Interviewer: The target is bacterial translation initiation factor IF-1, and the site spans several strands and their neighbouring loops. The binder is a nanobody.

The target sequence is MAKEAKIRVEGKVLKVNHDVYEVELPNKAIIMAHVSGQMRMNVIRILPGDTVVVEMSPYDLKRGRITYRK

The starting nanobody is QLQLVESGGGLVQAGGSLRLSCTASGFPAAMGWFRQGPGKEREFVASIIWIVGITYYADSVKGRFTISRDNAKNTLYLQMNSLKSEDTAVYYCAATRIFDLDEAEKESGYSYWGKGTRVTVSS

A model of the two together, with the target as the first chain:
């Protein structure tokens, strides 16, 4: 399968609303993210203030997927 | 396939300024600058994540160099101010379709490379 373009960056969780996370990127931009299916299956808790790794498309500056909690 | 063409290198006096450009033939996830001085290994200078504009800088250039991009022209810039003799190097434009924060300052994080442009800073 061909590799797809993607971006992995750190961000800080500002708010948690149900299963949607507001994440602040290093340049202060705010994106909306959901946790990965594996993190949900592992019952990983993510709270405001946590540092997370977010996977984003290089074509979508508004949304991402949380793949790791630091 | 990304092709990268640098320009803007030259001779400049210490304390002076120079602006490098790099035109890309495609749409990368991130682009950056590396440099190789005489007798040294190639080292990271700065990078930017294209769509969101997040920037990373080597400590040695923070406050003096500014990386930026012009999305309409598909062009990366490096504004170099307060140049020092230790900034003398061949500067390489680099790009990747897969950006990973853990690889941002490493050559292995970038898959496409320009041929380089020489910057010489004289006393």
């Amino acid at each position: 399968m061909a590799k797809e373009a993607k971006i992995r960056v750190e961000g800080k969780v500002l708010k948690v609303n149900h299963d949607v996370y507001e994440v602040e990127l290093p340049n202060k931009a705010i994106i909306m993210a959901h946790v990965s299916g594996q993190m949900r299956m592992n019952v990983i808790r993510i709270l405001p203030g946590d540092t997370v790794v977010v996977e984003m498309s290089p074509y979508d500056l508004k949304r991402g997927r949380i793949t790791y909690r630091k | 396939q990304l092709q990268l063409v640098e320009s803007g290198g030259g001779l400049v006096q210490a304390g002076g300024s120079l602006r490098l450009s790099c035109t890309a033939s495609g749409f990368p996830a991130a682009m950056g600058w590396f440099r190789q001085g005489p007798g040294k290994e190639r080292e990271f200078v700065a990078s930017i994540i294209w769509i969101v504009g997040i920037t990373y800088y080597a400590d040695s250039v923070k406050g003096r160099f500014t990386i930026s991009r012009d999305n309409a022209k598909n062009t990366l810039y490096l504004q170099m101010n307060s140049l020092k003799s230790e900034d003398t190097a061949v500067y390489y434009c680099a790009a990747t379709r897969i950006f990973d924060l853990d690889e941002a300052e490493k050559e292995s994080g970038y898959s496409y490379w320009g041929k380089g442009t020489r910057v010489t800073v004289s006393s």

How do they meet?

Designer: Numbering runs sequentially along each chain, not by an antibody scheme. In the binder's CDR3 loop, Arg97, Phe99 and Leu101 pair backbone to backbone with target Lys6 and Arg8. Around CDR2, Ile49, Ile51, Val52 and Ile54 cover a patch including target Ile7, Leu25 and Leu61. All structures and outcomes here are computed, with each verdict drawn from a predicted interface rather than an experiment.

Interviewer: What does I51K/I98N/L101I do?

Designer: Predicted affinity rises, making this mutant the current lead. Asn98 trades packing against target Lys3 and Lys6 for a hydrogen bond to the Lys6 backbone. Lys51 keeps target Leu61 but leaves Pro58 and Tyr59, while Ile101 retains its backbone pairing and loses target Val53. Binder Phe27's packing and Arg97's backbone bond also go. The new hydrogen bond may outweigh these losses, but no mutation is isolated.

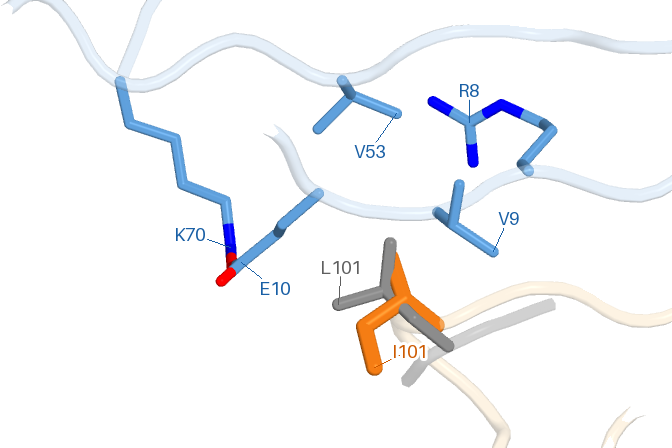
L101I beside target Arg8, Val9, Glu10 and Val53, with the old side chain gray, the new one orange and target residues blue. Dashes in these pictures mark polar contacts in a single prediction; the description keeps to bonds found in a majority of the models.

Interviewer: And D102E?

Designer: Predicted affinity is about the same, so Asp102 stays. Its salt bridge with target Arg8 disappears, and the longer glutamate approaches the like charge of target Glu10. That looks unfavorable, so the bridge may contribute little.

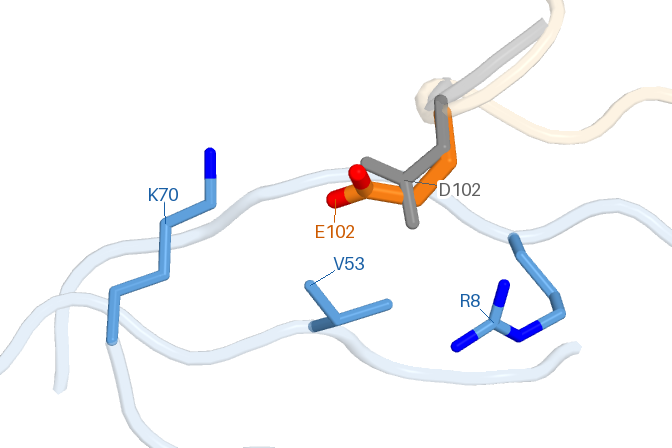
D102E near target Arg8, Val53 and Lys70.

Interviewer: What about F99L?

Designer: It is predicted to weaken binding greatly. Phe99 lies against target Ile7 and Val9 while its backbone bonds to Lys6 and Arg8. With leucine, the binder cannot be placed reliably, suggesting that hydrophobicity alone is not enough here.

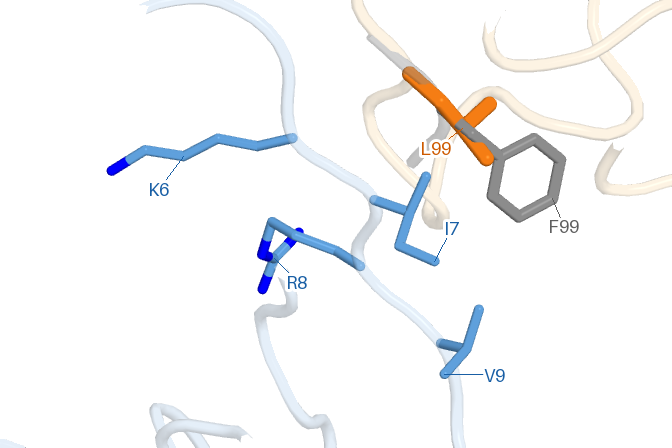
F99L laid onto the earlier design's pose, beside target Lys6, Ile7, Arg8 and Val9.

Interviewer: How does I54V/F99Y/I101T fare?

Designer: The modelled interface deteriorates. Val54 still meets target Leu25, Pro26 and Asn27, and the backbone pairing survives, but Tyr99 loses target Val9 and Thr101 loses target Glu10. New packing by binder Phe27, Ala29 and Ile49 does not compensate. The added hydroxyls may suit these nonpolar contacts poorly.

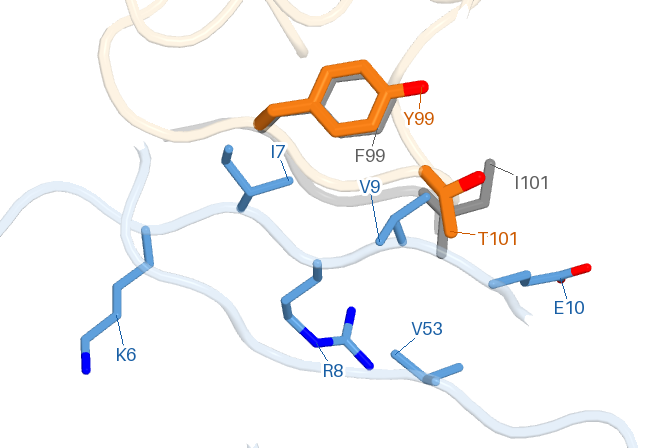
F99Y and I101T along target Lys6 to Glu10, with Val53.

Interviewer: What happens with V52W/R97L/D100T?

Designer: Predicted affinity falls, and no dependable pose emerges. In the current lead, Val52 touches target Ile7 and Leu61, Asp100 forms a salt bridge with target Arg8, and Arg97 only grazes the surface. Tryptophan's bulk or the loss of aspartate's charge could be responsible.

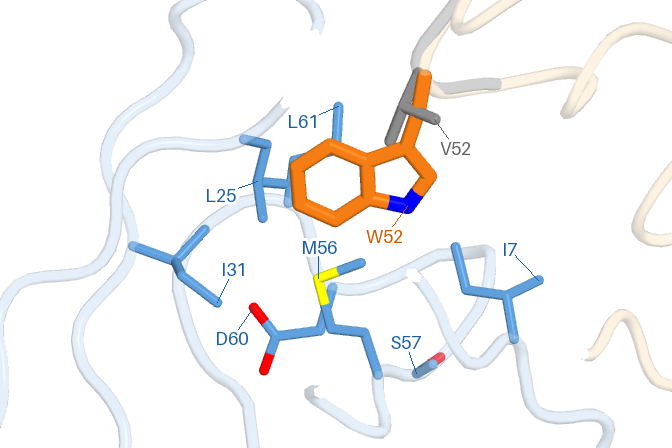
V52W among target Ile7, Leu25, Met56 and Leu61.

Interviewer: And R97F alone?

Designer: The modelled interface is essentially unchanged, and Arg97 is kept. Either side chain merely brushes target Ala5 and Lys6, which probably explains why exchanging a charge for an aromatic ring matters so little.

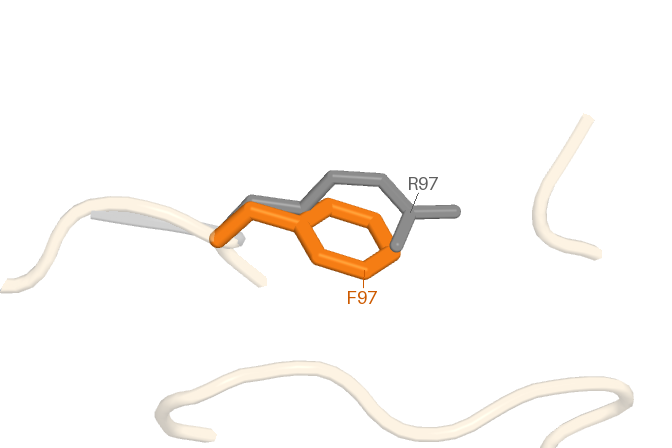
R97F, with no target residue close enough to draw.

Interviewer: What does V52L do?

Designer: It is predicted to strengthen binding greatly, and this mutant becomes the current lead. Leu52 keeps target Leu61 and its backbone hydrogen bond to target Asn27, and now contacts Leu25 in place of Ile7. Binder Ile54 gives up Leu25, while Lys51 gains a hydrogen bond to the backbone of target Pro58. One extra carbon and a later branch point plausibly fill this hydrophobic patch better.

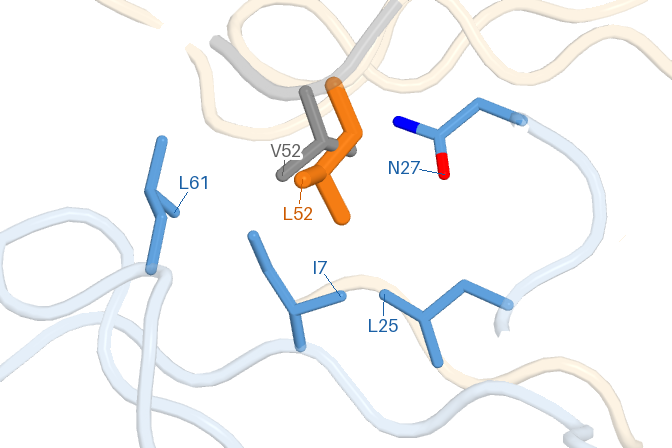
V52L among target Ile7, Leu25, Asn27 and Leu61.

Interviewer: How about Y56F/D100Y/I101L?

Designer: Predicted affinity falls sharply, leaving the pose uncertain. Beforehand, Tyr56 only skims target Val9, Asp100 pairs with target Arg8, and Ile101 rests on that strand and target Val53. Since the starting design accommodates Leu101, replacing the acid with a bulky ring is a reasonable suspect, though unproven.

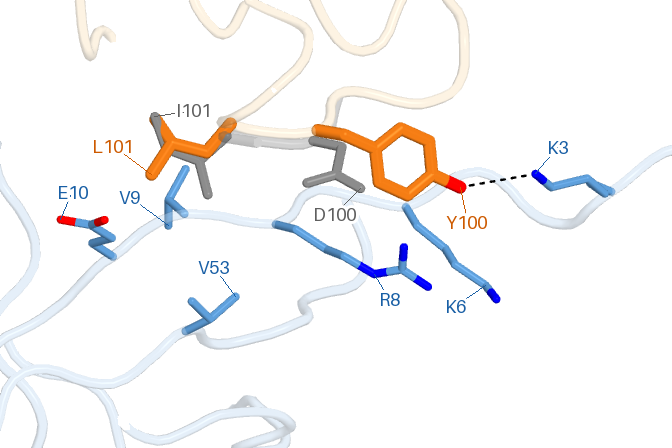
I101L and D100Y near target Lys6, Arg8, Glu10 and Val53.

Interviewer: And L52T/I54R/I101V?

Designer: The modelled interface deteriorates severely, with no trustworthy placement. Leu52's contact with target Leu25 and Leu61 would pass to a smaller, polar residue. Arginine brings charge where Ile54 meets target Pro26 and Asn27, and valine shortens Ile101 along the target strand. Any of these could erode nonpolar packing.

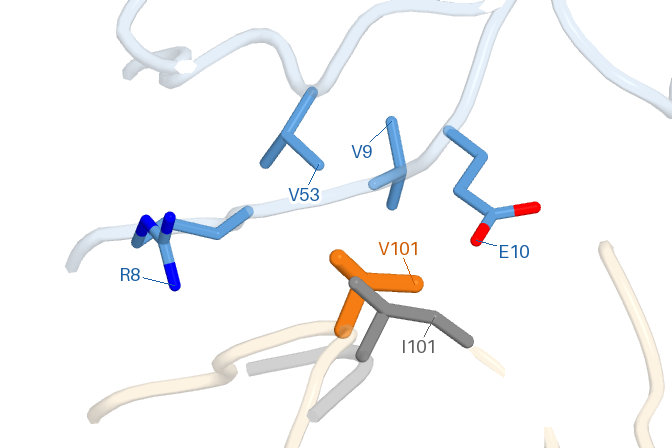
I101V laid onto the earlier design's pose, beside target Arg8, Val9, Glu10 and Val53.

Interviewer: What comes of K51L/L52Y/N98E?

Designer: Predicted affinity falls a long way. Tyr52 actually reaches more of the target, adding Ile7, Met56 and a hydrogen bond to the Ser57 backbone. However, Leu51 and Glu98 lose the hydrogen bonds to the backbones of target Pro58 and Lys6, as neither side chain is a donor. Those bonds may matter more than the added contacts, or the ring may fit awkwardly.

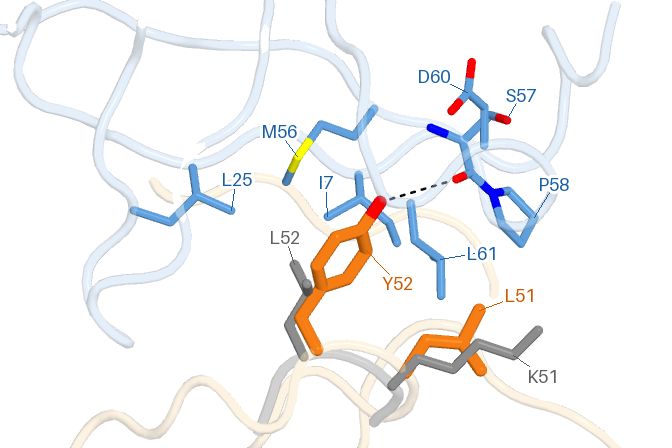
L52Y and K51L near target Ile7, Met56, Ser57, Pro58 and Leu61.

Interviewer: What about F99A?

Designer: This mutation is predicted to weaken binding. Alanine preserves the backbone bonds to target Lys6 and Arg8 and still touches Ile7, but no longer reaches Val9. The ring apparently supplies packing that backbone pairing cannot replace.

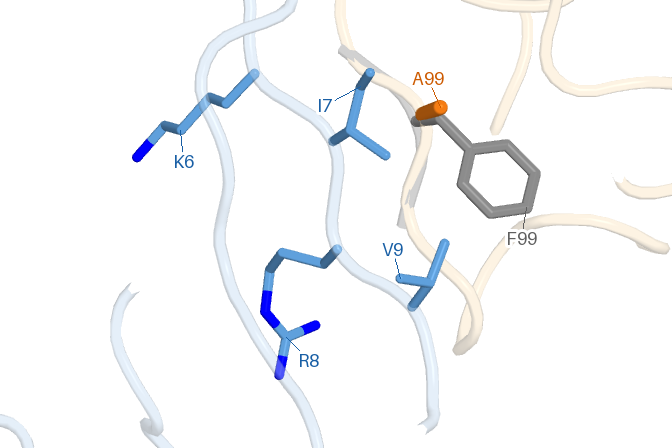
F99A beside target Lys6, Ile7, Arg8 and Val9.

Interviewer: And E107P?

Designer: Predicted affinity holds steady, and the current lead stands. Neither glutamate nor proline has a lasting target contact here, and the loop seems to tolerate proline's rigidity.

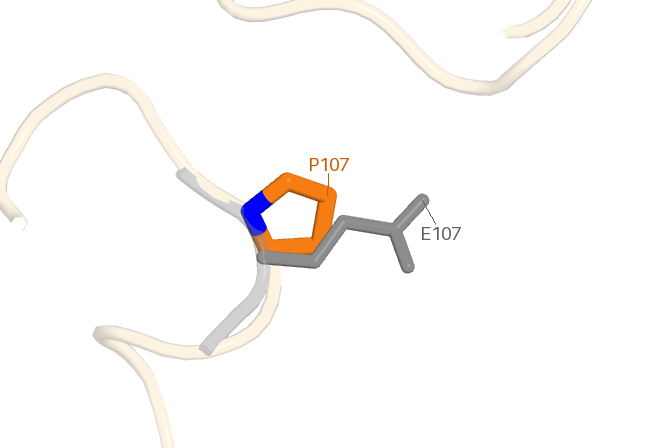
E107P, with no target residue near enough to show.

Interviewer: What does I49D do?

Designer: Predicted affinity falls steeply. Ile49 sits against target Ile7 and Val9, whereas the aspartate mutant finds no convincing pose. Burying a carboxylate against those hydrocarbon side chains would strip away its water without offering a partner, a likely cause.

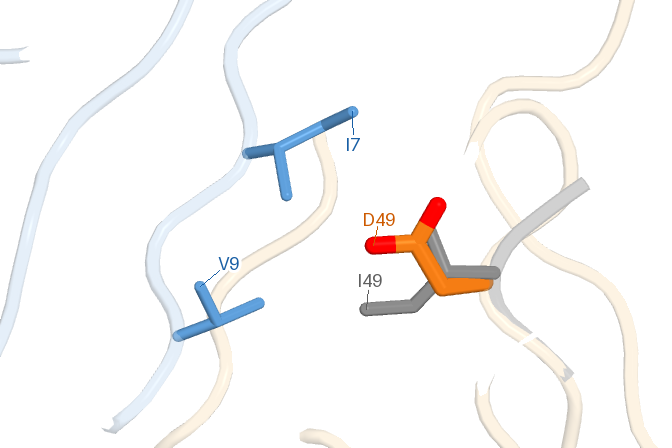
I49D laid onto the earlier design's pose, beside target Ile7 and Val9.

Interviewer: How does T96D/R97K/E103L fare?

Designer: The modelled interface improves, and all three mutations enter the current lead. Positions 96 and 103 have no consistent target contact before or after, and Lys97 grazes target Ala5 and Lys6 as arginine does. Binder Phe99 even loses target Val9. The contacts do not explain this gain.

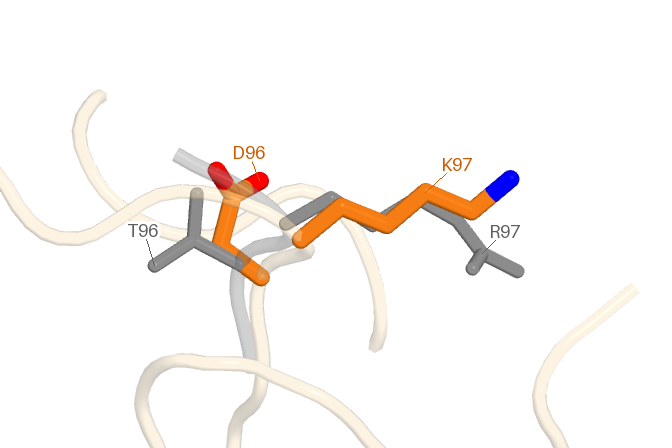
R97K and T96D, with no target residue close enough to draw.

Interviewer: And Y56L/K97V/I101Y?

Designer: Together they are predicted to weaken binding substantially. Leu56 loses tyrosine's faint contact with target Val9 and Pro26, and Val97 stays peripheral. Tyr101 keeps isoleucine's backbone bond and its target neighbours Arg8, Glu10 and Val53, while binder Lys51 gains target Leu61. Such modest changes leave the large drop unexplained.

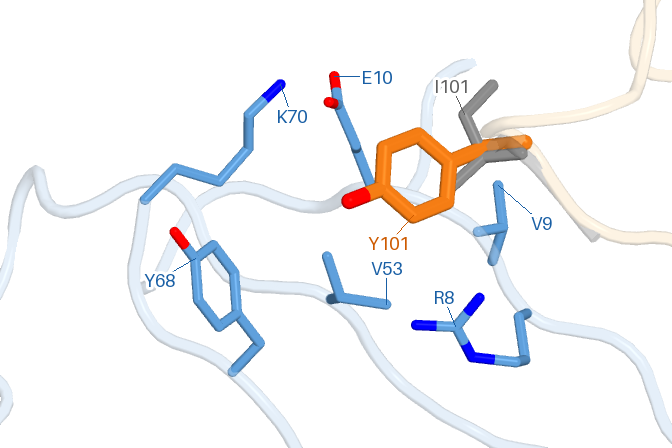
I101Y near target Arg8, Glu10, Val53 and Tyr68.

Interviewer: What does F99A do in this background?

Designer: Predicted affinity falls again. Both residues bond to the backbone of target Lys6 and Arg8 and touch Ile7, so losing Val9 cannot be the whole explanation. Phenylalanine may simply cover the strand more fully, although leucine's poorer showing argues against size alone.

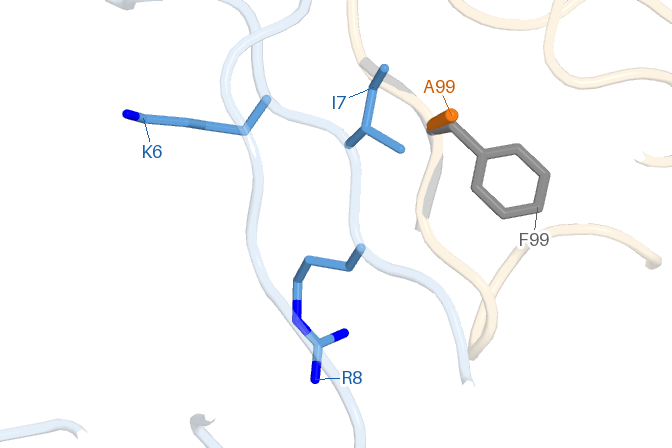
F99A beside target Lys6, Ile7 and Arg8.

Interviewer: What about I54L/D100T/I101N?

Designer: The modelled interface deteriorates markedly. Leu54 keeps target Pro26 and Asn27. Thr100 replaces the salt bridge to target Arg8 with a hydrogen bond, and Asn101 gains one to target Glu10 but stops packing against Arg8 and Val53. Binder Asp102 also loses its bridge and sits near Glu10, while Ile49 loses target Val9 and Lys51 its bond to target Pro58. New polar contacts seem a poor exchange for charge pairing and packing.

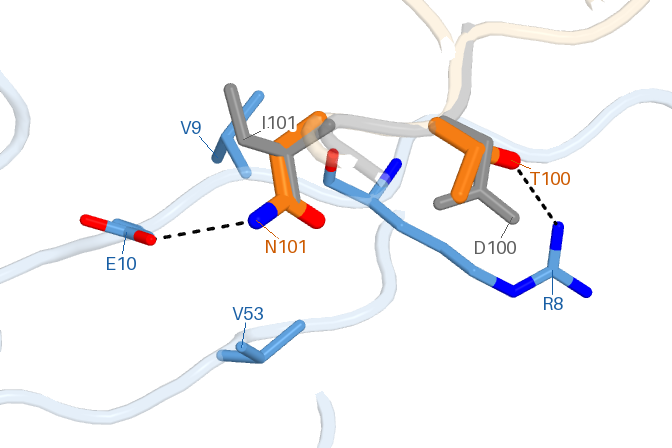
I101N and D100T beside target Arg8, Val9, Glu10 and Val53.

Interviewer: And K97R/F99Y/I101Y?

Designer: This mutant is predicted to weaken binding. Position 97 remains marginal, both tyrosines keep the existing contacts, and Tyr99 adds packing against target Arg8. Binder Asp102 loses its salt bridge, but D102E loses that too at no evident cost, so the tyrosines' fit may be the greater problem.

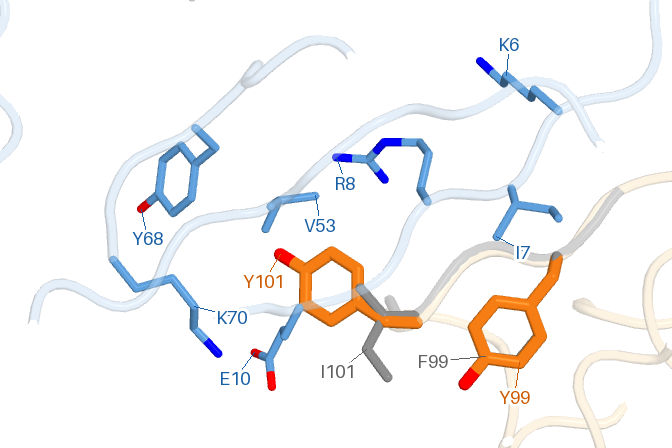
I101Y and F99Y near target Ile7, Arg8, Glu10 and Val53.

Interviewer: What happens with A104I?

Designer: Predicted affinity falls. Neither residue makes a stable target contact, so the interface offers no explanation. A bulky, branched side chain might disturb the binder's own loop.

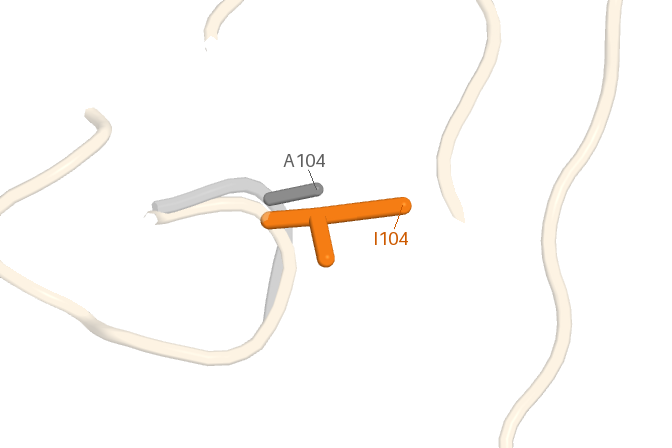
A104I, with no target residue near enough to show.

Interviewer: Which design comes out best overall?

Designer: The one carrying I51K/V52L/T96D/R97K/I98N/L101I/E103L. Its predicted affinity is far above the starting design's, and its interface is modelled with confidence.

Its sequence is QLQLVESGGGLVQAGGSLRLSCTASGFPAAMGWFRQGPGKEREFVASIIWKLGITYYADSVKGRFTISRDNAKNTLYLQMNSLKSEDTAVYYCAADKNFDIDLAEKESGYSYWGKGTRVTVSS

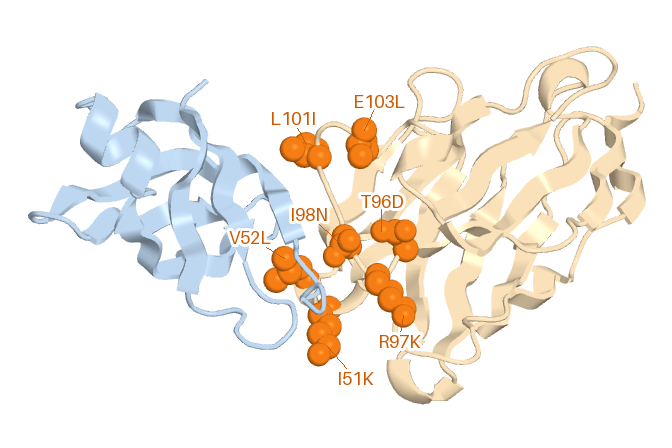
The whole final complex, with the target pale blue, the binder pale orange and side chains that differ from the start as orange spheres.

Interviewer: So what does this target want from a binder?

Designer: The predictions favor a CDR3 that pairs with the backbone of target Lys6 and Arg8, with phenylalanine at 99 over target Ile7 and isoleucine at 101 against target Arg8, Glu10 and Val53. Binder Asp100 and Asp102 complement Arg8's charge, though the bridge from 102 appears dispensable.

They also favor aliphatic side chains at binder 49, 52 and 54, covering target Ile7, Val9, Leu25, Pro26 and Leu61. Leucine at 52 is the one gain traced to a single mutation. Binder Lys51 and Asn98 add hydrogen bond donors for the target backbone.

The predictions argue against an acid at binder 49, leucine or alanine at 99, and isoleucine at 104. Less certainly, because those mutations come in groups, they discourage polar or aromatic replacements at 52 and 101, tyrosine at 99, and removing the charge at 100.